A surface built largely from β-strands and rich in charged and small polar side chains gives a binder a difficult chemical problem. Nonpolar groups are scattered, and any polar group that gets covered needs a new partner to replace the water it loses. The target, the acyl-coenzyme A thioesterase THEM4 from Nitrospirota, presented such a surface to a 122-residue nanobody. All structures and binding outcomes described here came from computational prediction, and none was measured experimentally.

Target sequence: MQLRDNQRCYVCGKKNPHGLAVDFVISSETRSIRATFIPSDRHQGYEGIVHGGILSSLLDEAMAKLAFTLGIPAVTAEMTVKFKTPASPGDELTLSGRLIHETHRLIQAEAKIERGPVTIAEAKGKLLRMQS

Starting nanobody: EVQLQASGGGFVQPGGSLRLSCAASGSSISNFFMGWFRQAPGKEREFVSAIGSIRSPKSYYADSVKGRFTISRDNSKNTVYLQMNSLRAEDTATYYCAPSFSSWDTTPGAYWGQGTQVTVSS

A model of the two together, with the target as the first chain:
């Protein structure tokens, strides 16, 4: 199965009018990815609290987009998210991702979301390499 | 892919000043949180200062540099600056910039470009 980016990804797709439109920068040398995202009130779950699903989608995308951009076609098979501190609309969030370990079929990755020095959420992911 | 080039380092006496620049190419950094980190020989890379994107330009400082260092950005030049005043011997390090506040930028191999050397000595 060959993975294709049609720019309609919910998180980073520039052609998805209902998505988050997050810009990412990637370092191939350090195998790292970064983004900044400021949620609005449309991203909340309970009043004044960013929905955990929004945070989870950011975390997943950081890991998956990093792998894809580095030439590793993979899809998320498992992700464990720990929510440490609530985020609110208007918070300036930084998103970080990195690849930890690769085997022939499995990629282990990590991601986290921070507000300044405060950790908002963190994830560990297992991505399944697709055959090409 | 973004390239970040830190510059403006040099040799300076204690109490002196330097201004570091972090110029970006390949992508605009105006919508990104930007940070400065430093690494002395034999030590782990540590957080120095950070500034939010143009939409939320809040500044952050490590306790060891508060009151002495000032971070700023000029988005028309795609550049972030670190004004370092009242320099001390313990500020001697290679300084790096990154599009992150993340503590992961203190891990070996988490570089976003070449750093610039600052040496403070009598």
């Amino acid at each position: 199965m060959q993975l294709r980016d049609n720019q309609r990804c919910y998180v980073c797709g520039k052609k998805n009018p209902h998505g988050l439109a997050v810009d990412f920068v990637i370092s191939s040398e350090t195998r790292s990815i970064r983004a900044t995202f400021i949620p609005s009130d449309r991203h909340q779950g309970y009043e004044g609290i960013v929905h955990g699903g929004i945070l989870s989608s950011l975390l997943d995308e950081a890991m998956a987009k990093l792998a894809f951009t580095l030439g590793i076609p993979a899809v998320t098979a498992e992700m464990t998210v720990k929510f440490k501190t609530p985020a609110s609309p208007g918070d300036e969030l930084t998103l970080s991702g990195r690849l930890i370990h690769e085997t022939h079929r499995l990629i282990q990755a990590e991601a986290k979301i921070e507000r300044g020095p405060v950790t908002i959420a963190e994830a560990k992911g297992k991505l399944l390499r697709m055959q090409s | 892919e973004v390239q970040l080039q830190a510059s403006g380092g040099g040799f300076v006496q204690p109490g002196g000043s330097l201004r570091l620049s972090c110029a970006a190419s390949g992508s605009s950094i105006s919508n990104f949180f930007m940070g400065w980190f430093r690494q002395a020989p034999g030590k782990e890379r540590e957080f120095v200062s950070a500034i939010g994107s143009i939409r939320s330009p809040k500044s952050y400082y490590a306790d060891s540099v508060k009151g002495r260092f000032t971070i700023s950005r000029d988005n028309s030049k795609n550049t972030v600056y670190l004004q370092m005043n009242s320099l001390r011997a313990e500020d001697t390090a290679t300084y790096y910039c990154a599009p992150s506040f993340s503590s992961w930028d203190t891990t070996p191999g988490a570089y976003w470009g070449q750093g610039t050397q600052v040496t403070v000595s009598s």

Numbering runs sequentially along each chain and follows no antibody scheme. In the starting model, the nanobody's CDR1 lay against the target's strands around Val25 and Thr36, CDR2 met target Glu92, and CDR3 reached from target Arg34 across to Lys112 and Pro117. Framework residues added contacts along target Val25 to Ser28. Every substitution was in the nanobody, and each variant was made from and compared with the parent, meaning the best design up to that point.

S56R, in CDR2, left the modelled interaction about as strong as before. Ser56 had only grazed target Ile38 and Glu92. The arginine lay against both, reached target Gly90 and formed a hydrogen bond to its backbone. A long, flexible side chain loses freedom and bound water when it settles on a surface, which may have cancelled the gain from these contacts. The parent kept its serine.

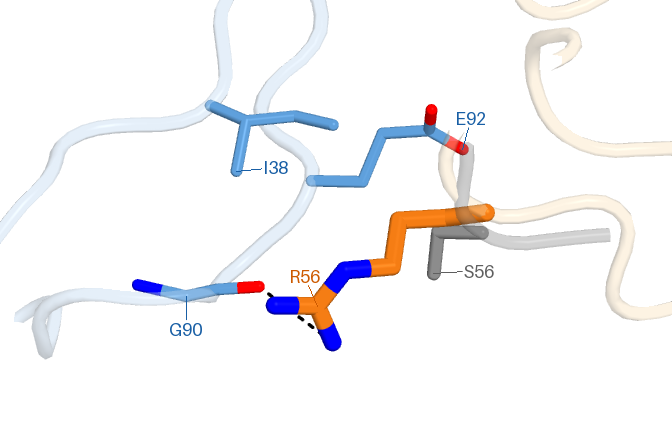
S56R beside target Ile38, Gly90 and Glu92, with the old side chain in gray, the new one in orange and target residues in blue. The close-ups each come from a single predicted structure, whose polar contacts are dashed; a bond that most other predictions lack is treated as absent in the text.

With F33V, in CDR1, the modelled interaction became stronger. Valine did what phenylalanine had done, touching target Glu92 and Thr94 while its backbone formed a hydrogen bond to Thr36. A compact, β-branched residue favors an extended backbone and may have fitted more easily against the target's strands. In CDR3, the backbone of Trp104 gained a hydrogen bond to target Arg98 and Ala110 met target Thr30, while Ser103 lost its bond to target Lys112. This variant became the parent.

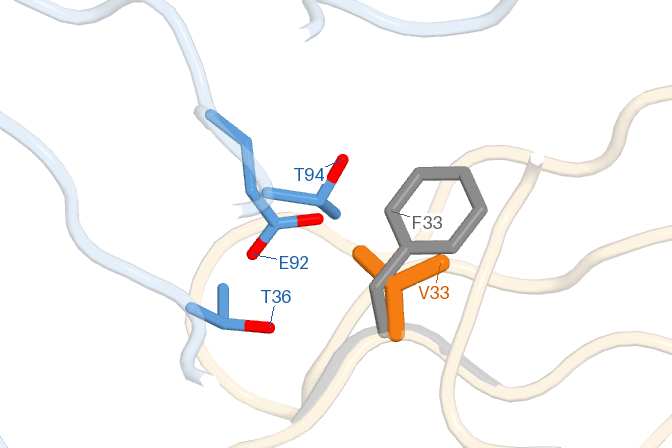
F33V with target Thr36, Glu92 and Thr94.

Combining V33P in CDR1 with R55L in CDR2 made the modelled interaction far weaker. The nanobody could no longer be placed reliably, so there were no new contacts to interpret. In the parent, Val33 had made the backbone bond to target Thr36, and Arg55 had rested on target Ile38. Proline lacks an amide hydrogen and restricts the backbone, making it a plausible culprit, but this variant alone could not separate the two substitutions. The pair was dropped.

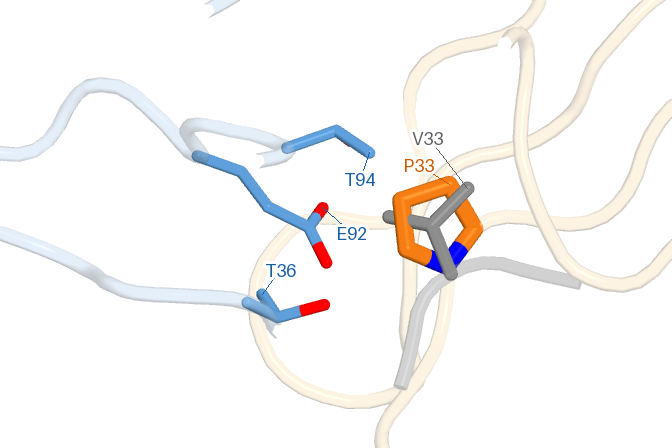
V33P shown with target Thr36, Glu92 and Thr94.

R55L on its own weakened the modelled interaction. Leucine still touched target Ile38, as arginine had, but the nanobody's framework Tyr60 lost contact with target Gly116 and Pro117. A more hydrophobic partner for isoleucine therefore brought no benefit, and the nanobody may have shifted slightly on the surface. The loss was smaller than with the pair, suggesting that proline had done additional harm. Arg55 stayed.

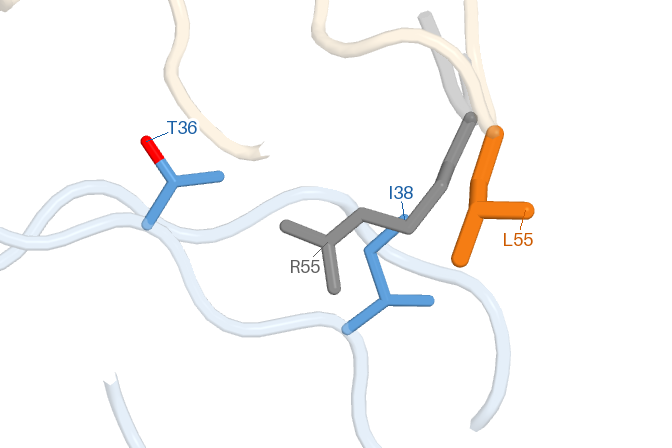
R55L near target Thr36 and Ile38.

The CDR3 substitution S100L produced a much weaker modelled interaction. Ser100 had sat against target Arg34, and with leucine the model found no dependable arrangement of the complex. The likeliest reading is that a bulky, branched side chain had too little room beside the arginine, which also formed a salt bridge with the nanobody's Asp105. The parent was unchanged.

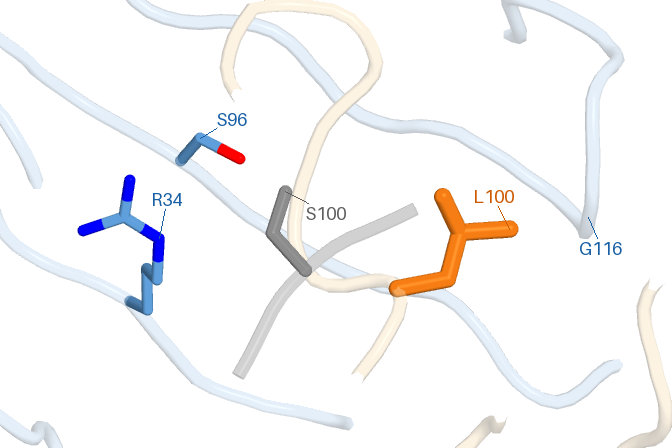
S100L among target Arg34, Ser96 and Gly116.

V33E weakened the modelled interaction severely. The valine's contacts with target Thr36, Glu92 and Thr94 gave way to an uncertain placement of the whole nanobody. In the parent's geometry, glutamate would have brought a negative charge close to Glu92 at a position that had suited a nonpolar group. Repulsion and the cost of shedding water could both have contributed, and valine was retained.

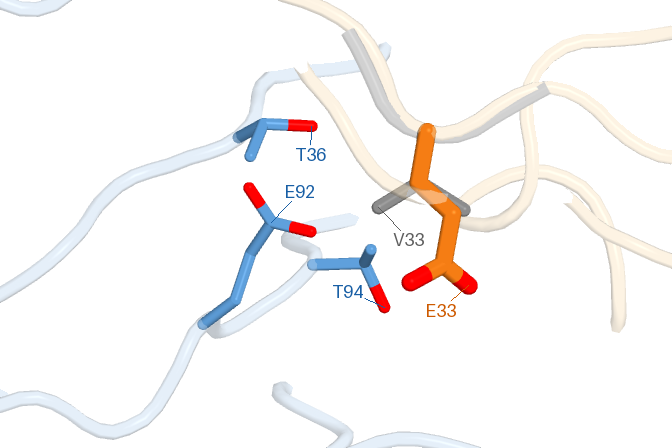
V33E laid onto the parent's pose, with target Thr36, Glu92 and Thr94.

When F32S in CDR1 was paired with A110P in CDR3, the modelled interaction became far weaker. The nanobody's Phe32 had covered target Asp23, Phe24, Val25 and Ala35, and its Ala110 had touched target Thr30. The variant yielded no trustworthy complex. Serine removed a broad nonpolar surface and proline may have distorted CDR3, so either could have been responsible. Neither was kept.

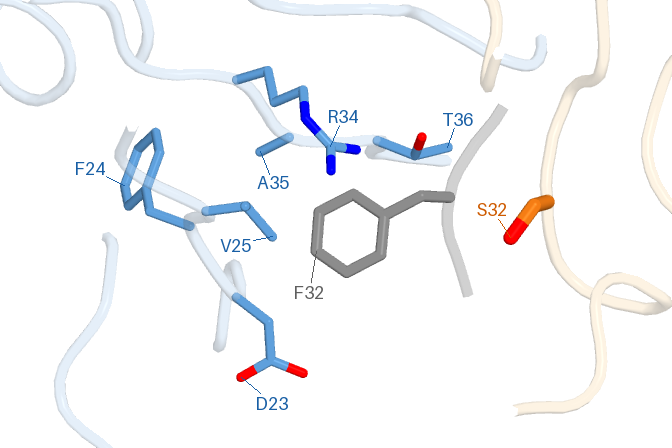
F32S with target Asp23 to Val25 and Arg34 to Thr36.

A large drop in modelled interaction strength followed S53K, in CDR2. Ser53 had formed hydrogen bonds to target Glu92 through both its backbone and its hydroxyl, whereas the lysine variant had no well-defined position on the target. A positive charge beside a glutamate looks attractive, but lysine carries that charge at the end of a long chain. It probably could not replace a short-range hydroxyl bond in the space available, and it was discarded.

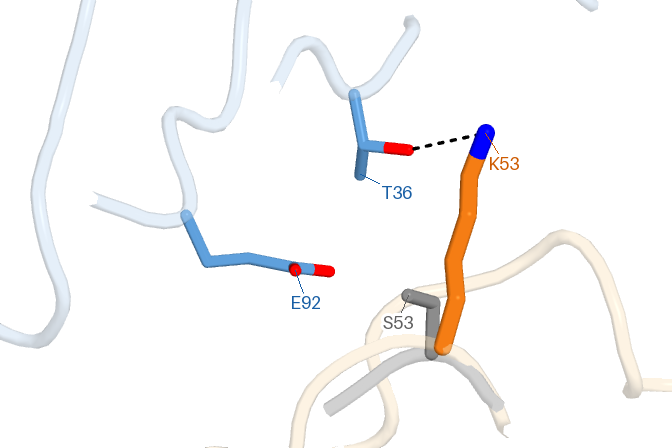
S53K beside target Thr36 and Glu92.

F32L left the modelled interaction much weaker. Leucine preserved the hydrophobic character of the side chain that had covered target Asp23 to Val25 and Ala35, yet the model could not settle on a binding mode. This suggested that shape mattered as well, since a flat ring can spread across neighboring strands in a way that a forked aliphatic group cannot. Phe32 remained.

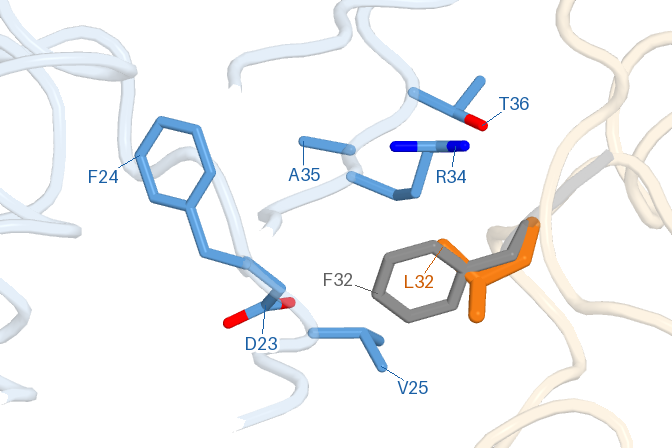
F32L with target Asp23, Phe24, Val25 and Ala35.

The modelled interaction was also far weaker with F32V. Valine is shorter than leucine and would have covered still less of the patch around target Val25 and Ala35, although the predicted complex was too uncertain to show this directly. The exchange that had helped at the nanobody's position 33 thus had the opposite effect one residue away, and it was not adopted.

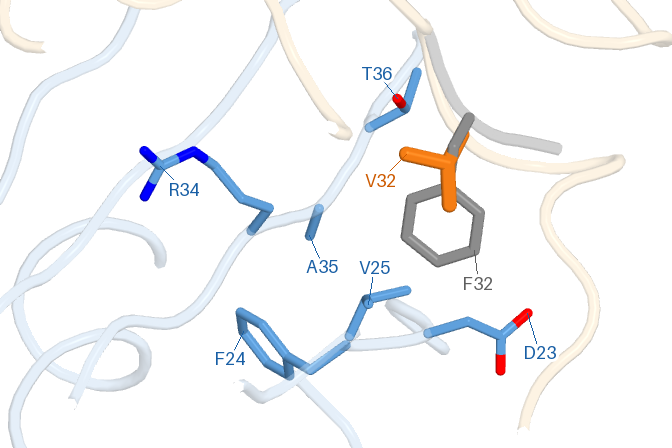
F32V with target Asp23, Phe24, Val25 and Ala35.

S53T strengthened the modelled interaction. Threonine kept the backbone and side-chain hydrogen bonds to target Glu92 and added close packing against that residue, plausibly through its extra methyl group. Elsewhere in the nanobody, Asn31 gained a hydrogen bond to target Asp23 and Ser103 regained its bond to target Lys112. The contacts from Trp104 to target Arg98 through the backbone and from Ala110 to target Thr30 disappeared, so the benefit may not have been purely local. The new parent carried F33V and S53T.

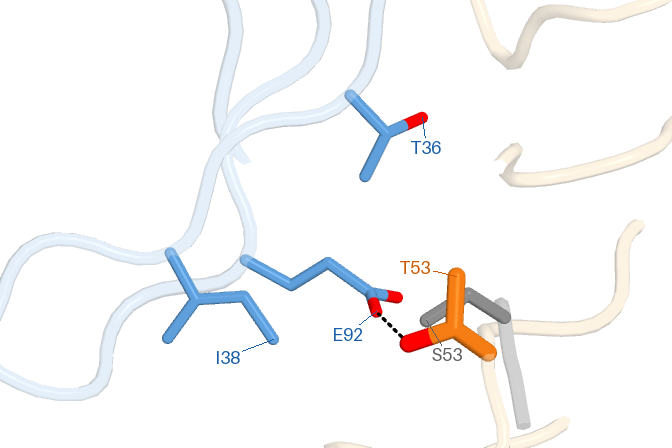
S53T near target Thr36, Ile38 and Glu92.

T106S, in CDR3, made no appreciable difference to the modelled interaction. Neither threonine nor serine touched the target consistently. Removing a methyl group away from the interface, while keeping the hydroxyl, would be expected to matter little unless it altered the loop's shape. The parent kept Thr106.

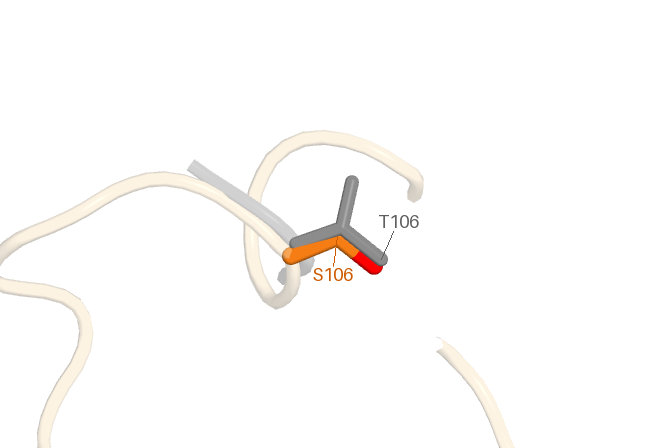
T106S, with no target residue close enough to be drawn.

V33F, which restored the starting residue, made the modelled interaction far weaker. The backbone bond to target Thr36 survived, but the ring lay against Thr36 and Glu92, where valine had touched Glu92 and Thr94. In the nanobody, Thr53 lost its backbone bond to target Glu92, Arg55 left target Ile38, and Tyr60 left target Gly116. New contacts from Thr53 to target Thr36 and from Ser56 to target Glu92 did not compensate. Phenylalanine had been accommodated alongside Ser53, so the ring may have crowded CDR2 more once threonine was present. Val33 stayed.

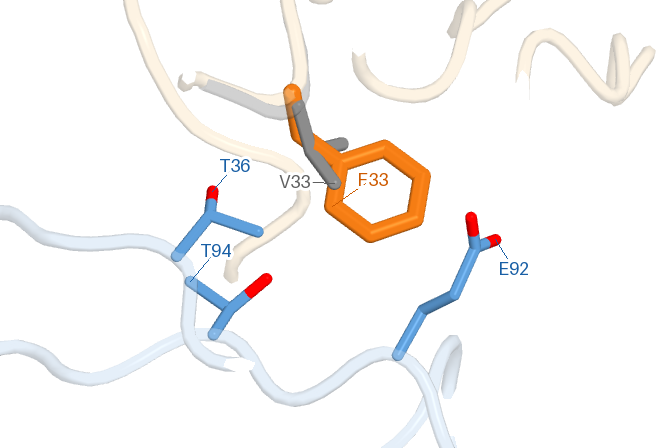
V33F with target Thr36, Glu92 and Thr94.

Introducing P99D into CDR3 greatly weakened the modelled interaction. Pro99 had nestled against target Val25 and Arg34, and no reliable complex emerged without it. Aspartate might in principle have paired with the arginine, but it would also have put a charge beside valine and removed a ring that stiffened the loop. Those costs probably outweighed any attraction, and proline was retained.

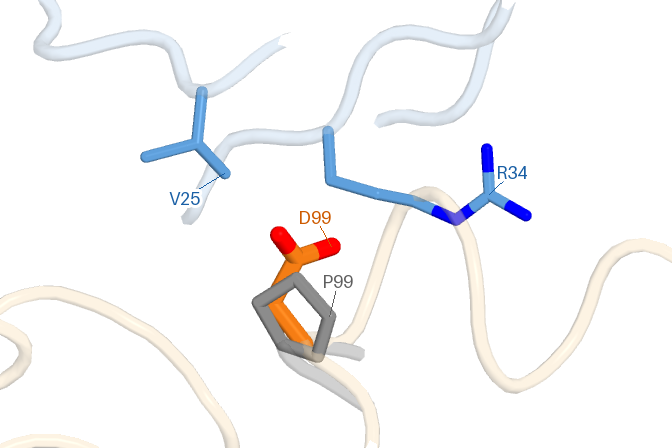
P99D laid onto the parent's pose, with target Val25 and Arg34.

With F32A, the modelled interaction was much weaker, and the nanobody's placement became uncertain. A lone methyl group would have left most of the patch formed by target Asp23, Phe24, Val25 and Ala35 uncovered. As with leucine and valine, the likely cause was loss of the broad aromatic surface, so the parent kept Phe32.

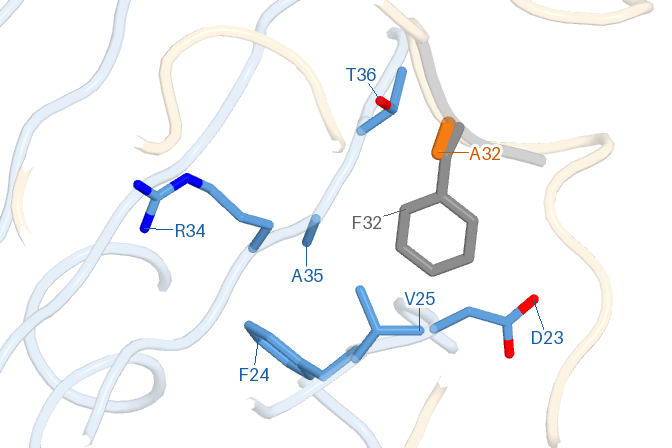
F32A laid onto the parent's pose, with target Asp23 to Val25 and Arg34 to Thr36.

Together, the CDR3 substitutions S100G and W104F gave a stronger modelled interaction. Glycine gave up the serine's hydrogen bond and packing with target Arg34 and only brushed target Thr94, while the backbone of the nanobody's Pro99 gained a hydrogen bond to Arg34. Phenylalanine covered the same target residues as tryptophan, Ser96 to Arg98 and Glu110 to Lys112. The nanobody's Ala110 picked up target Glu29 and Thr30, and Ser103 lost its bond to target Lys112. Glycine may have let the loop settle closer, or the smaller ring may have fitted better, but neither substitution was tested alone. Both passed into the parent.

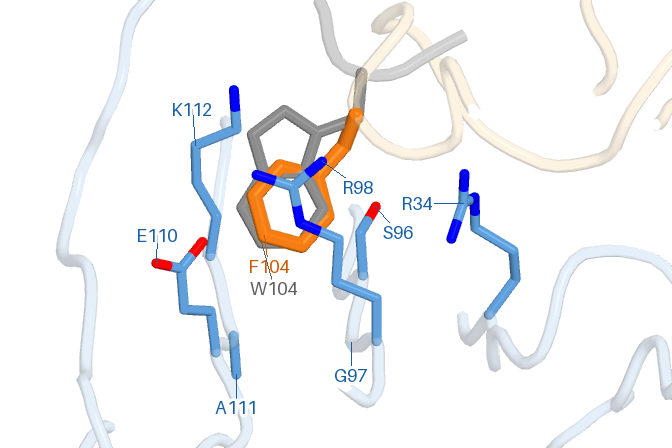
W104F with target Arg34, Ser96 to Arg98 and Glu110 to Lys112.

T53Y, in CDR2, sharply weakened the modelled interaction. Tyrosine kept the backbone bond to target Glu92 and spread over Thr36, Ile38 and Glu92, but lost the side-chain hydrogen bond that threonine had made. The nanobody's Arg55 and Ser56 came away from target Ile38 and Glu92, respectively, and its Val2 left target Val25. The ring probably displaced its neighbors while holding its hydroxyl too far out to reach the glutamate. Thr53 was retained.

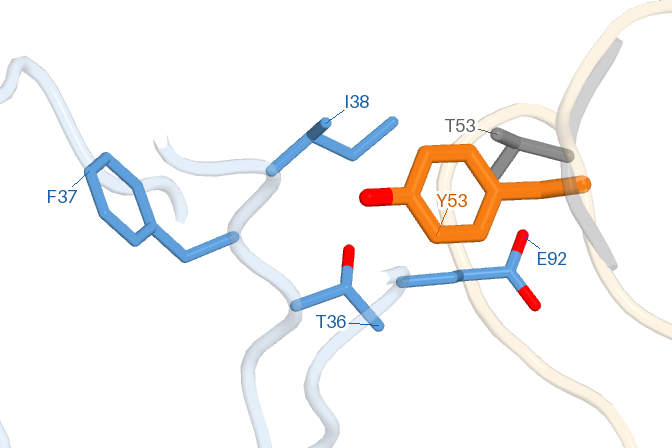
T53Y with target Thr36, Phe37, Ile38 and Glu92.

The best design overall carried F33V, S53T, S100G and W104F. Its modelled interaction was far stronger than the starting nanobody's, and its interface was predicted with confidence.

Final nanobody: EVQLQASGGGFVQPGGSLRLSCAASGSSISNFVMGWFRQAPGKEREFVSAIGTIRSPKSYYADSVKGRFTISRDNSKNTVYLQMNSLRAEDTATYYCAPGFSSFDTTPGAYWGQGTQVTVSS

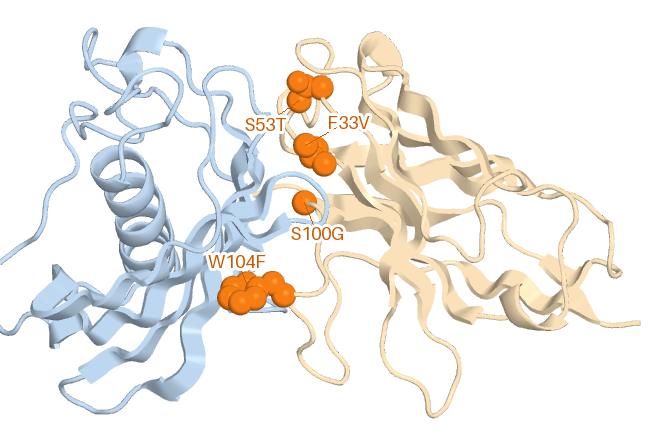
The whole final complex, with the target in pale blue, the nanobody in pale orange and side chains that differ from the start as orange spheres.

The predictions favored two aromatic rings laid across the target's strands, with compact residues nearby. Nanobody Phe32 covered target Asp23 to Val25 and Ala35, and no smaller replacement was tolerated. Position 104 covered target Ser96 to Arg98 and Glu110 to Lys112 with either tryptophan or phenylalanine. Position 33 did best with valine and a backbone free to bond to target Thr36, and position 53 with threonine, whose short hydroxyl-bearing side chain reached target Glu92. Around target Arg34, the preferred design had Pro99, a small residue at 100 and a salt bridge from Asp105. The nanobody's Phe101 and Trp112 also contributed contacts throughout, though like Asp105 they were never varied.

The predictions disfavored bulk at nanobody positions 33, 53 and 100, an acid at 33, leucine in place of Arg55, and probably proline at 33. Charges that merely looked complementary, lysine near target Glu92 and aspartate near target Arg34, were also strongly disfavored when they replaced a short residue that already fitted.